The target is a bacterial nitroreductase domain-containing protein.

Target sequence: MSADSSAVVDQIIRDRRTTKVLAPEPLDVPAERDWTELFEDAAWAPFHRPADASHRQGSLDGIMPWRFHVLNAKLCRELREALADREAGKIRDMLASADLLVLATWLPNPAEVSSPNLYAGSLENMEHIAAASCAIQNVLLAATARNIPNYWSSGGVLRSVDVAERLGISPAEILLGAIFLFPEQTGEGVQVVHSKLRDQRTPLPSWVHTIEEIAAVS

Starting nanobody, numbered sequentially along the chain: QVQLVESGGGLVQPGGSLRLSCAASGSISWFLYVGWYRQAPGEQRESVASMAWNGGTDYADSVKGRFTISRDNAKNTVALQMNSLKPEDTAVYYCHAVRIDYFYAQEYWGQGTQVTVSS

A model of the two together, with the target as the first chain:
């Protein structure tokens, strides 16, 4: 173990940055890569509650309140073509460049779906979303540590029932993020875009409040 | 856009049976819930039976043991078998479905089919 593991962890956390790699035409499909260690790292995300039993009835039956649906680069190019007649925005150009796409879903308590809302604002659903977000963040940090440019997209067209049907994603899962992993180096005509909000983080006193005393109850 | 069309309603004597059918214009295999509601004159619409995407069923207490919901995903149909019918089952019956798409849950309703239980 490194003699200064805290400095390594701090650096990886602070190095993680939104990176979009936008290719107007599909990039060549790279050689197969073993992504196992990224998923192993995601598995160690904390979660407060197991997924509702209804989500654990099939072969994809993990106790964690999230699922990862994974497309390699070849499938990303194929999905791009399947969506050619849809308004996809930047997602079209990221499907052209991605080495991996992880559609990360969270698993709502099914009885709490209520039109027009996507889900009920219950404590349990909040905890499921939080756990899935931790799993996603672990993937982003693990990718960053490996010099893999990465982006957590809200998903756009990838949230549609059409995409869920094409990929065999359960109708009871809700997409939390489309996680794109990109090649480290790209060719001419490929645009790399970073988030402007990265540098707008406000100082600690704006969001860390140190409690100095506990008020007496009258 | 999915359309739901009910059929199979009619007049039947107490103790009789009817089978309602709901044909969907699109795939029902990706719906979170499919089911049946009913509304009697002057009353609020109430849930009768529902089936979740995983096959789990739920029934109103007043119909348990007498009504059975089923679905055929290949034919995109949902059925309600109604046995041992009573006058209080008289209502307009509506097919209902829910799915999650993009940013909200979408509900779909049929136009309804009349069931009348009378001697």
């Amino acid at each position: 173990m490194s003699a200064d593991s805290s400095a390594v962890v701090d650096q990886i956390i602070r190095d993680r940055r939104t990176t979009k790699v936008l290719a107007p035409e599909p990039l060549d499909v790279p050689a197969e890569r073993d992504w196992t260690e990224l998923f192993e790292d995601a598995a160690w995300a904390p979660f407060h509650r197991p997924a509702d039993a209804s989500h654990r009835q099939g072969s994809l039956d993990g106790i964690m309140p999230w699922r990862f649906h994974v497309l390699n680069a070849k499938l990303c190019r194929e999905l791009r073509e399947a969506l050619a007649d849809r308004e996809a925005g930047k997602i079209r150009d990221m499907l052209a460049s991605a080495d991996l796409l992880v559609l990360a879903t969270w698993l709502p308590n099914p009885a709490e779906v209520s039109s027009p809302n996507l889900y009920a604002g219950s404590l349990e659903n909040m905890e499921h979303i939080a756990a899935a977000s931790c799993a996603i963040q672990n993937v982003l940090l693990a990718a960053t540590a490996r010099n893999i440019p990465n982006y957590w997209s809200s998903g756009g067209v990838l949230r549609s029932v059409d995409v869920a049907e094409r990929l065999g994603i359960s109708p009871a899962e809700i997409l939390l993020g489309a996680i794109f992993l990109f090649p480290e180096q790209t060719g001419e005509g490929v645009q790399v875009v970073h988030s402007k909000l990265r540098d707008q983080r406000t100082p600690l006193p704006s969001w860390v409040h140190t409690i100095e005393e506990i008020a007496a109850v009258s | 856009q999915v359309q739901l069309v009910e059929s199979g309603g009619g007049l039947v004597q107490p103790g009789g049976s009817l089978r309602l059918s709901c044909a969907a214009s699109g795939s029902i295999s990706w719906f979170l819930y499919v089911g049946w509601y009913r509304q009697a004159p002057g009353e609020q619409r109430e849930s009768v039976a529902s089936m979740a995407w995983n096959g789990g069923t739920d029934y109103a207490d007043s119909v348990k043991g007498r009504f059975t919901i089923s679905r055929d995903n290949a034919k995109n149909t949902v059925a309600l078998q109604m046995n041992s019918l009573k006058p209080e089952d008289t209502a307009v019956y509506y097919c209902h479905a829910v799915r999650i798409d993009y940013f909200y849950a979408q509900e779909y309703w049929g136009q309804g089919t009349q069931v009348t239980v009378s001697s």

All structures and binding effects here are computational predictions, not experimental measurements.

## Design 1: N54S and E107Q

With N54S in the binder's CDR2 loop and E107Q in CDR3, predicted binding is weaker than at the start. Binder N54 originally only grazes target S54 and Q57, while E107 rests against target S115. One substitution shortens a polar side chain and the other removes a negative charge. The variant cannot be placed reliably on the target, so its contacts offer no explanation, and neither substitution is kept.

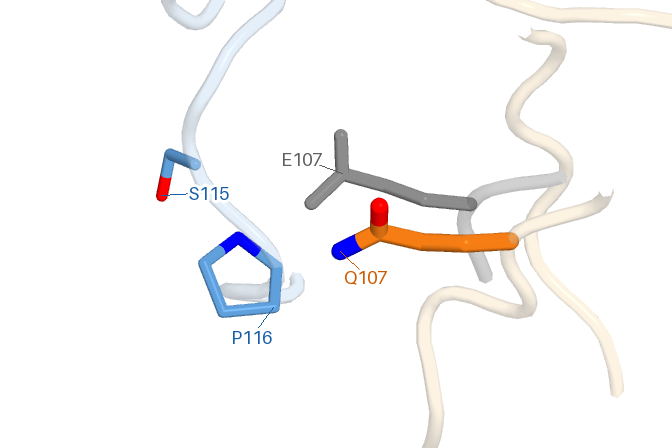
E107Q beside target S115 and P116, with the old side chain in gray, the new one in orange and target residues in blue. Each close-up shows one of several predicted models, with close polar atoms joined by dashes; only those that persist from model to model count as bonds in the text.

## Design 2: S29D and D101N

Combining S29D in CDR1 with D101N in CDR3 makes predicted binding far weaker. In the starting binder, S29 just reaches target P171, whereas D101 lies against V161 in a target helix and hydrogen-bonds to its backbone. Asparagine has aspartate's shape but lacks its charge, which could weaken that bond. The new charge at 29 could also be responsible, and the variant's position is too uncertain to tell. The starting design stays.

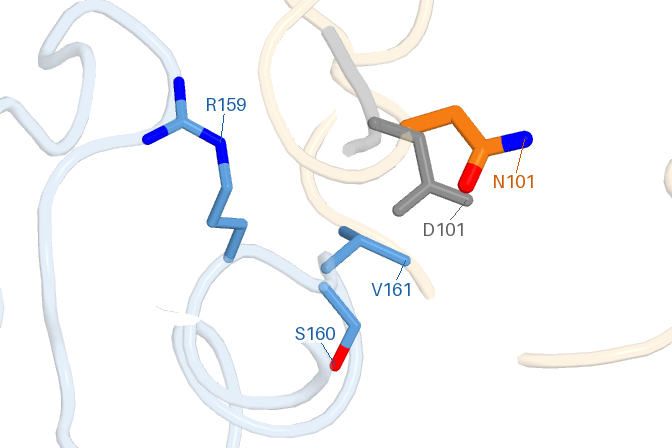
D101N, overlaid on the earlier design's pose, with target R159, S160 and V161.

## Design 3: R99N and E107H

Two CDR3 substitutions, R99N and E107H, leave predicted binding about the same. N99 sits against target V161, which the arginine only brushed, but H107 trades glutamate's contact with target S115 for glancing ones with S115 and P116. Elsewhere, binder Y33 and S50 gain contact with target V113, and the backbone of binder A105 loses its hydrogen bond to S115. These gains and losses may cancel, and the pair is not adopted.

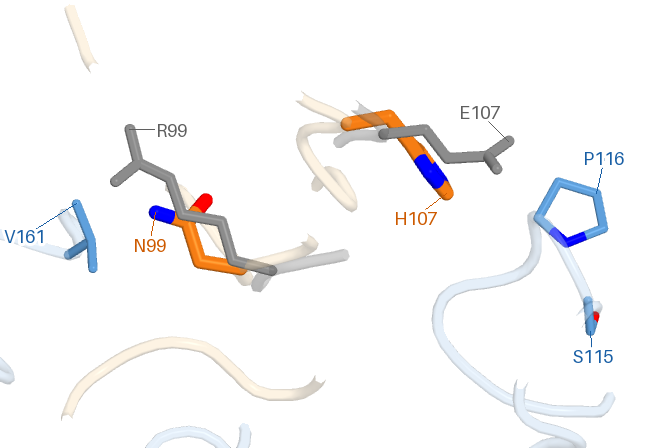
E107H and R99N with target S115, P116 and V161.

## Design 4: F103N and A105L

Predicted binding is stronger with F103N and A105L, both in CDR3. N103 keeps phenylalanine's contact with target R159, and its amide adds something a phenyl ring cannot: a hydrogen bond to the backbone of L175, in a target strand. At binder position 105, alanine's contact and backbone hydrogen bond with target S115 give way to leucine lying against P116 and N117 in the same loop.

Either the new bond or the larger nonpolar surface could account for the gain. Both substitutions carry forward in the best design so far.

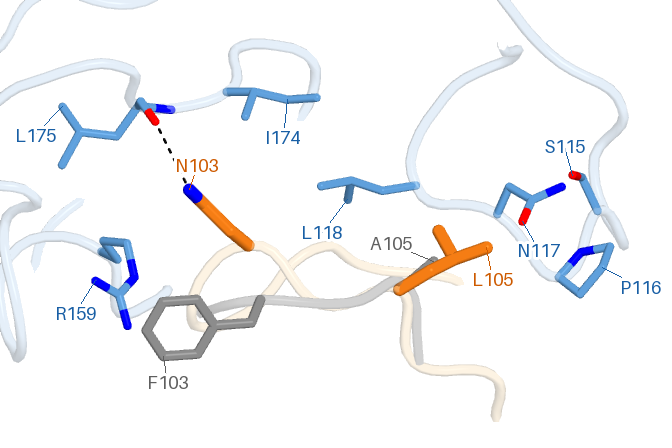
A105L and F103N with target S115 to L118, R159, I174 and L175.

## Design 5: W53I and N103A

W53I in CDR2 together with N103A in CDR3 gives far weaker predicted binding than the best design so far. Binder W53 spreads across target S54, P171 and A172, a span that isoleucine would struggle to cover. Alanine also lacks the amide with which N103 bonds to the backbone of target L175. Either loss could matter, but no dependable model of the complex emerges, and both substitutions are dropped.

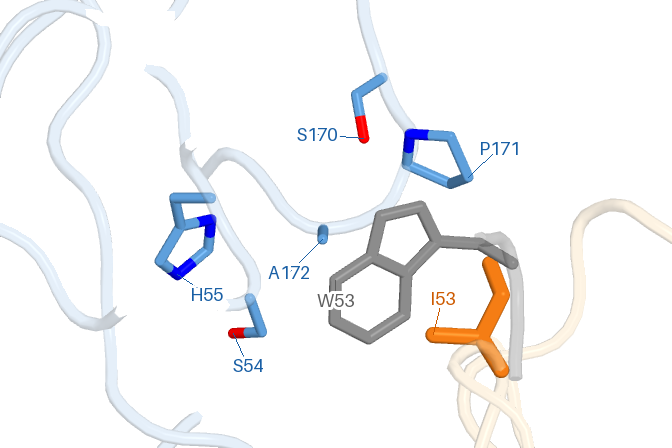
W53I with target S54, H55, S170, P171 and A172.

## Design 6: F31L and D101N

When F31L in CDR1 accompanies D101N, predicted binding is far weaker. Binder F31 has only marginal contact with target P171, while D101 holds the backbone of target V161. The variant's placement is uncertain, and it is set aside. Two large setbacks now share D101N, which casts suspicion on it, although neither tests it alone.

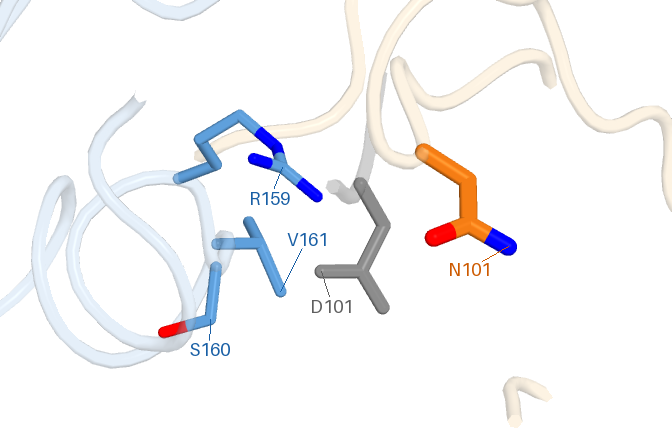
D101N, superimposed on the earlier design's pose, beside target R159, S160 and V161.

## Design 7: L105T

On its own, L105T in CDR3 weakens predicted binding. Threonine forms a hydrogen bond to the backbone of target L118 but gives up leucine's packing against P116 and N117. A polar group must shed water to make such a bond, so the net benefit can be small. Covering this target loop appears to be worth more, and L105 stays.

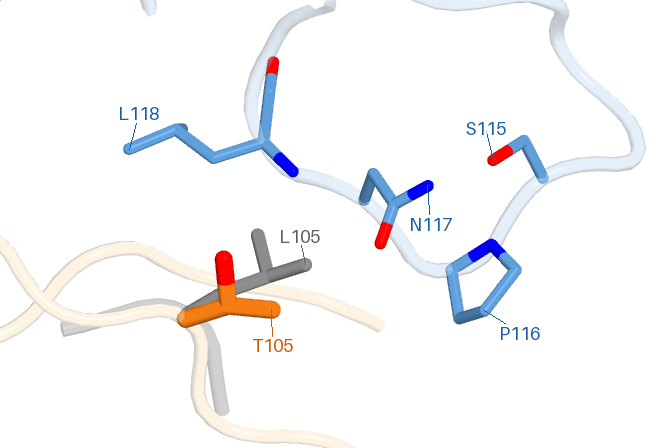
L105T with target S115, P116, N117 and L118.

## Design 8: F31Y and Y104F

F31Y adds a hydroxyl in CDR1 and Y104F removes one in CDR3, with essentially no change in predicted binding. Before and after, binder residue 31 skims target P171 and residue 104 skims target L118. Neither hydroxyl has an evident partner on the target, which may explain the indifference. The best design so far keeps F31 and Y104.

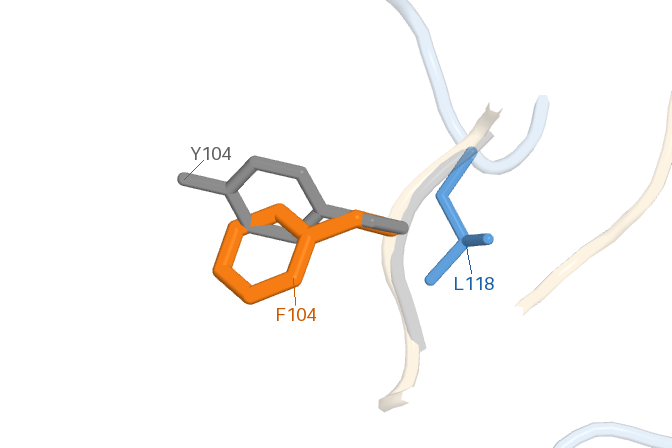
Y104F beside target L118.

## Design 9: V98L and D101M

The CDR3 pair V98L and D101M makes predicted binding much weaker. Binder V98 rests on target V113, where a larger leucine might crowd the fit. Methionine at 101 cannot reproduce aspartate's hydrogen bond to the backbone of target V161. Without a trustworthy arrangement of the complex, both explanations remain conjecture. Neither substitution is retained.

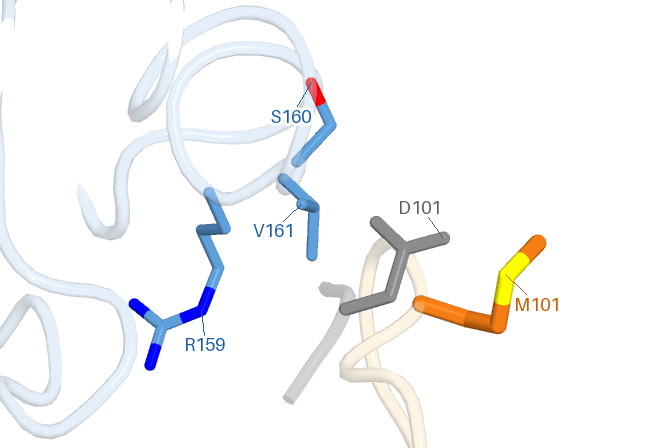
D101M with target R159, S160 and V161.

## Design 10: D101P

Predicted binding is far weaker with D101P alone. Proline removes the carboxylate that bonds to the backbone of target V161, and the variant has no convincing placement. This isolates binder position 101, though proline also restricts the backbone and may distort CDR3. Still, designs with asparagine, methionine and proline here all fare badly, suggesting that the target helix favors a short, charged hydrogen-bond acceptor. D101 stays.

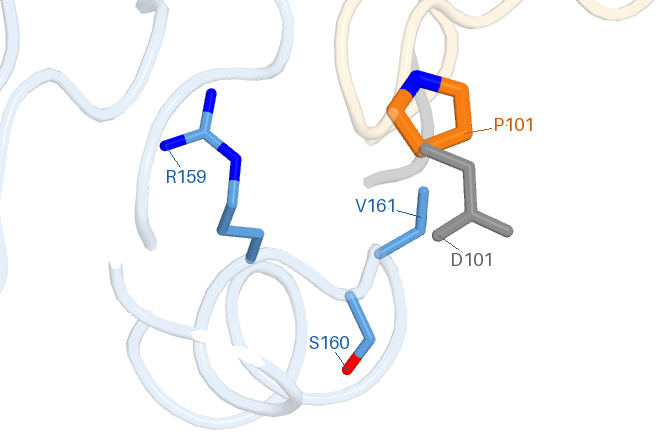
D101P with target R159, S160 and V161.

## Design 11: F31D and Y33F

Making F31D and Y33F together in CDR1 leaves predicted binding far weaker. Beforehand, binder F31 lightly touches target P171, and Y33 lies against target V113. Replacing a ring with a small, charged group is more drastic than removing a hydroxyl, and might unsettle the loop. The new contacts cannot be read reliably, however, and this design does not separate the two effects. It is discarded.

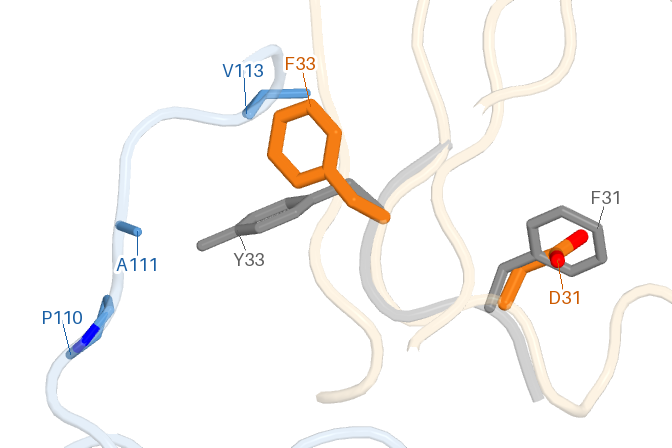
Y33F and F31D, overlaid on the earlier design's pose, with target P110, A111 and V113.

## Design 12: W30M

W30M in CDR1 strengthens predicted binding. The tryptophan hydrogen-bonds to target E165 and contacts E165, G168 and P171. Methionine loses that bond and the G168 contact, but keeps its packing against E165 and P171 and reaches V161 and A164 on the target helix. Meanwhile, binder S27 and S29 each gain a hydrogen bond to E165.

A flexible nonpolar chain may follow the helix surface better than a rigid ring, while letting the serines approach. With M30, this becomes the best design so far.

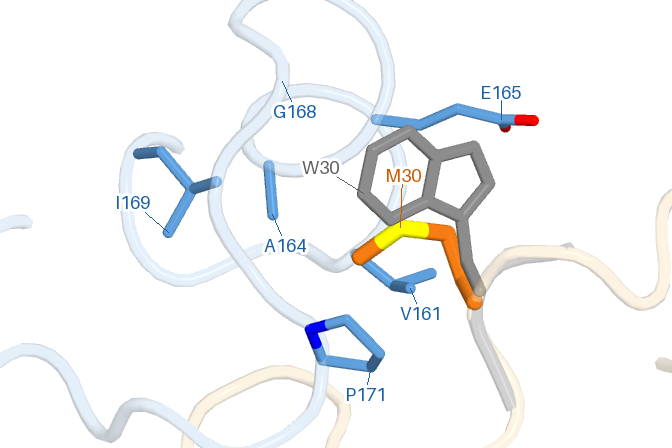
W30M with target V161, A164, E165, G168, I169 and P171.

## Design 13: I28V and Y104R

With I28V in CDR1 and Y104R in CDR3, predicted binding is stronger. Binder residue 28 has no lasting contact with the target in either form. Y104 has none at this stage either, and R104 only grazes target L118. Binder S29 even loses its hydrogen bond to target E165, so the contacts do not explain the gain. Both substitutions join the best design so far.

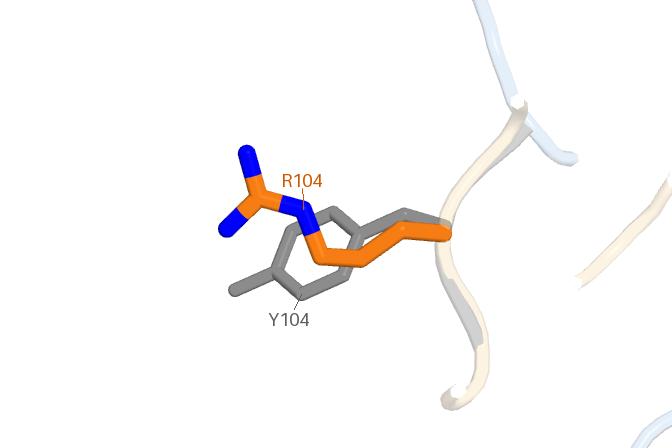
Y104R, with no target residue close enough to be drawn.

## Design 14: Y102I and L105G

Predicted binding becomes far weaker with Y102I and L105G in CDR3. Binder Y102 hydrogen-bonds to target R86 and lies across G156, V157 and S160. Isoleucine retains backbone bonding to target R159 and contacts R159 and S160, but loses R86, G156 and V157. Glycine at 105 replaces leucine's packing against target P116 and N117 with backbone hydrogen bonds to S115 and N117.

Nearby, binder I100 gains contact with target I174, while N103 loses its bond to target L175. The added backbone bonds apparently cannot make up for the lost side-chain interactions, though each substitution's share is unknown. Neither is kept.

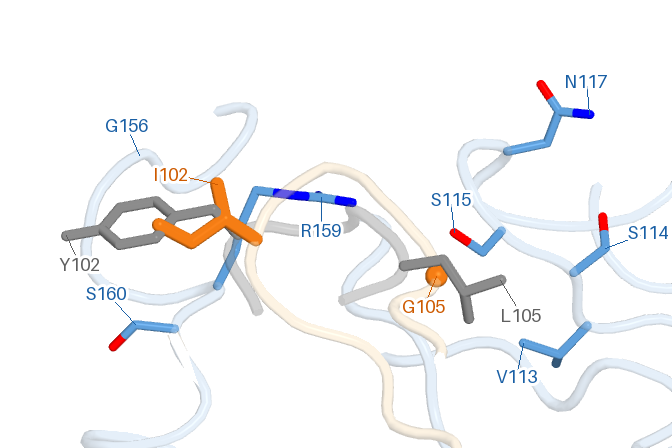
Y102I and L105G with target V113 to S115, N117, G156, R159 and S160.

## Design 15: F31W and R104H

Pairing F31W in CDR1 with R104H in CDR3 gives weaker predicted binding. Both positions remain at the fringe, 31 by target P171 and 104 by target L118, and binder S29 regains its hydrogen bond to target E165. Extra bulk at 31 or less positive charge at 104 might matter, but the contacts reveal no cause. F31 and R104 stay.

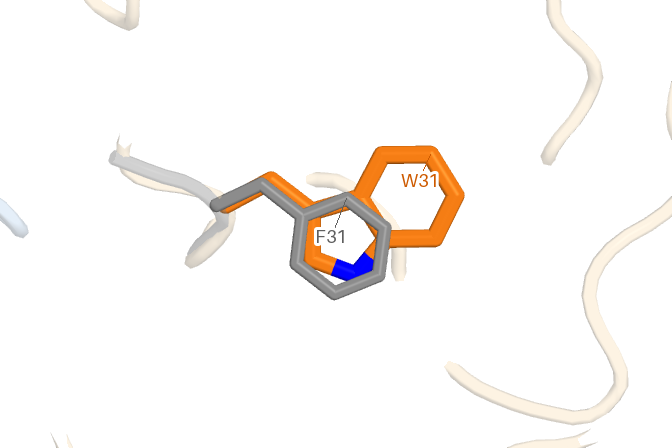
F31W, with no target residue near enough to show.

## Design 16: A52S

A52S in CDR2 makes no appreciable difference to predicted binding. Neither alanine nor serine keeps steady contact with the target, so the added hydroxyl seems to have nothing there to engage. The best design so far retains A52.

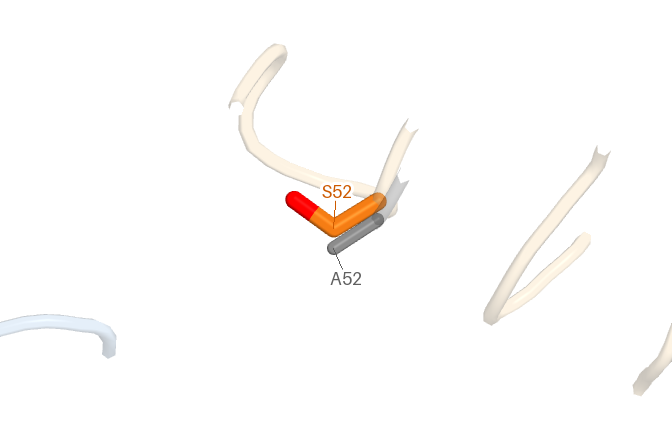
A52S, with no target residue close enough to appear.

## Design 17: W53Y

Predicted binding holds about level with W53Y in CDR2. In the best design so far, tryptophan covers target S54, H55, P110, P171 and A172. Tyrosine keeps the packing against P171 and A172 and adds a hydrogen bond to the backbone of S54, which may compensate for its smaller ring. It looks like a workable alternative, but W53 is retained.

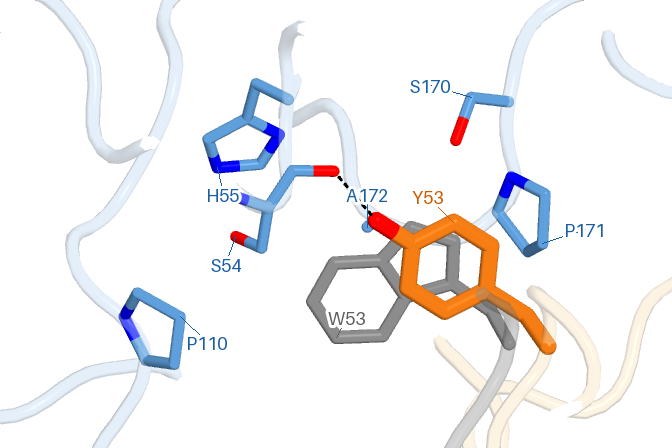
W53Y with target S54, H55, P110, S170, P171 and A172.

## Design 18: Y33F

By itself, Y33F in CDR1 leaves predicted binding much as it was. Tyrosine hydrogen-bonds to the backbone of target A111 and rests on V113. Phenylalanine instead lies against target A111 and E112, while binder L105 picks up V113. The hydroxyl therefore seems dispensable, making F31D the likelier cause of the loss in design 11, although the surrounding sequence has since changed. Y33F is not carried forward.

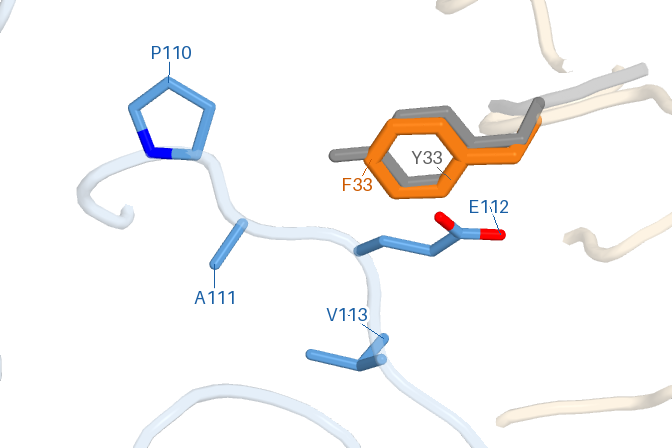
Y33F with target P110, A111, E112 and V113.

## What this target wants from a binder

The best design overall is design 13, which carries I28V, W30M, F103N, Y104R and A105L. Its predicted binding is far stronger than the starting nanobody's, and its interface is modelled with confidence.

Final sequence: QVQLVESGGGLVQPGGSLRLSCAASGSVSMFLYVGWYRQAPGEQRESVASMAWNGGTDYADSVKGRFTISRDNAKNTVALQMNSLKPEDTAVYYCHAVRIDYNRLQEYWGQGTQVTVSS

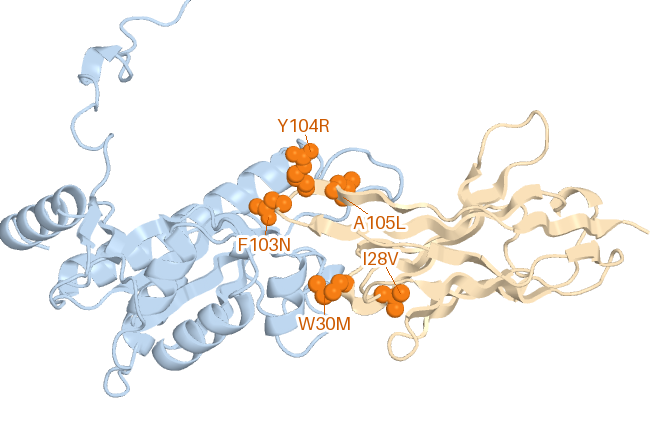
The whole final complex, with the target in pale blue, the binder in pale orange and side chains that differ from the start as orange spheres.

The predictions favor a CDR3 that combines hydrogen bonds to the target's backbone with side-chain packing. Aspartate at binder position 101, bonded to target V161, has the most consistent support. Tyrosine at 102 reaches target R86, and asparagine at 103 bonds to target L175, though both were changed only alongside other positions. At 105, nonpolar leucine against target P116 and N117 is preferred to threonine.

Outside CDR3, they favor flexible, nonpolar methionine at binder position 30, against the target helix bearing V161, A164 and E165. Aromatic rings suit two more sites: tryptophan or tyrosine at 53, over target P171 and A172, and tyrosine or phenylalanine at 33, by target A111. Binder V28 and R104 are favored as a pair, for unclear reasons.

The predictions argue against replacing binder D101 and, less conclusively, against losing the rings at 53 and 102 or putting aspartate at 31. They also caution against giving up packing at 105 for extra hydrogen bonds, since both designs that do so have weaker predicted binding.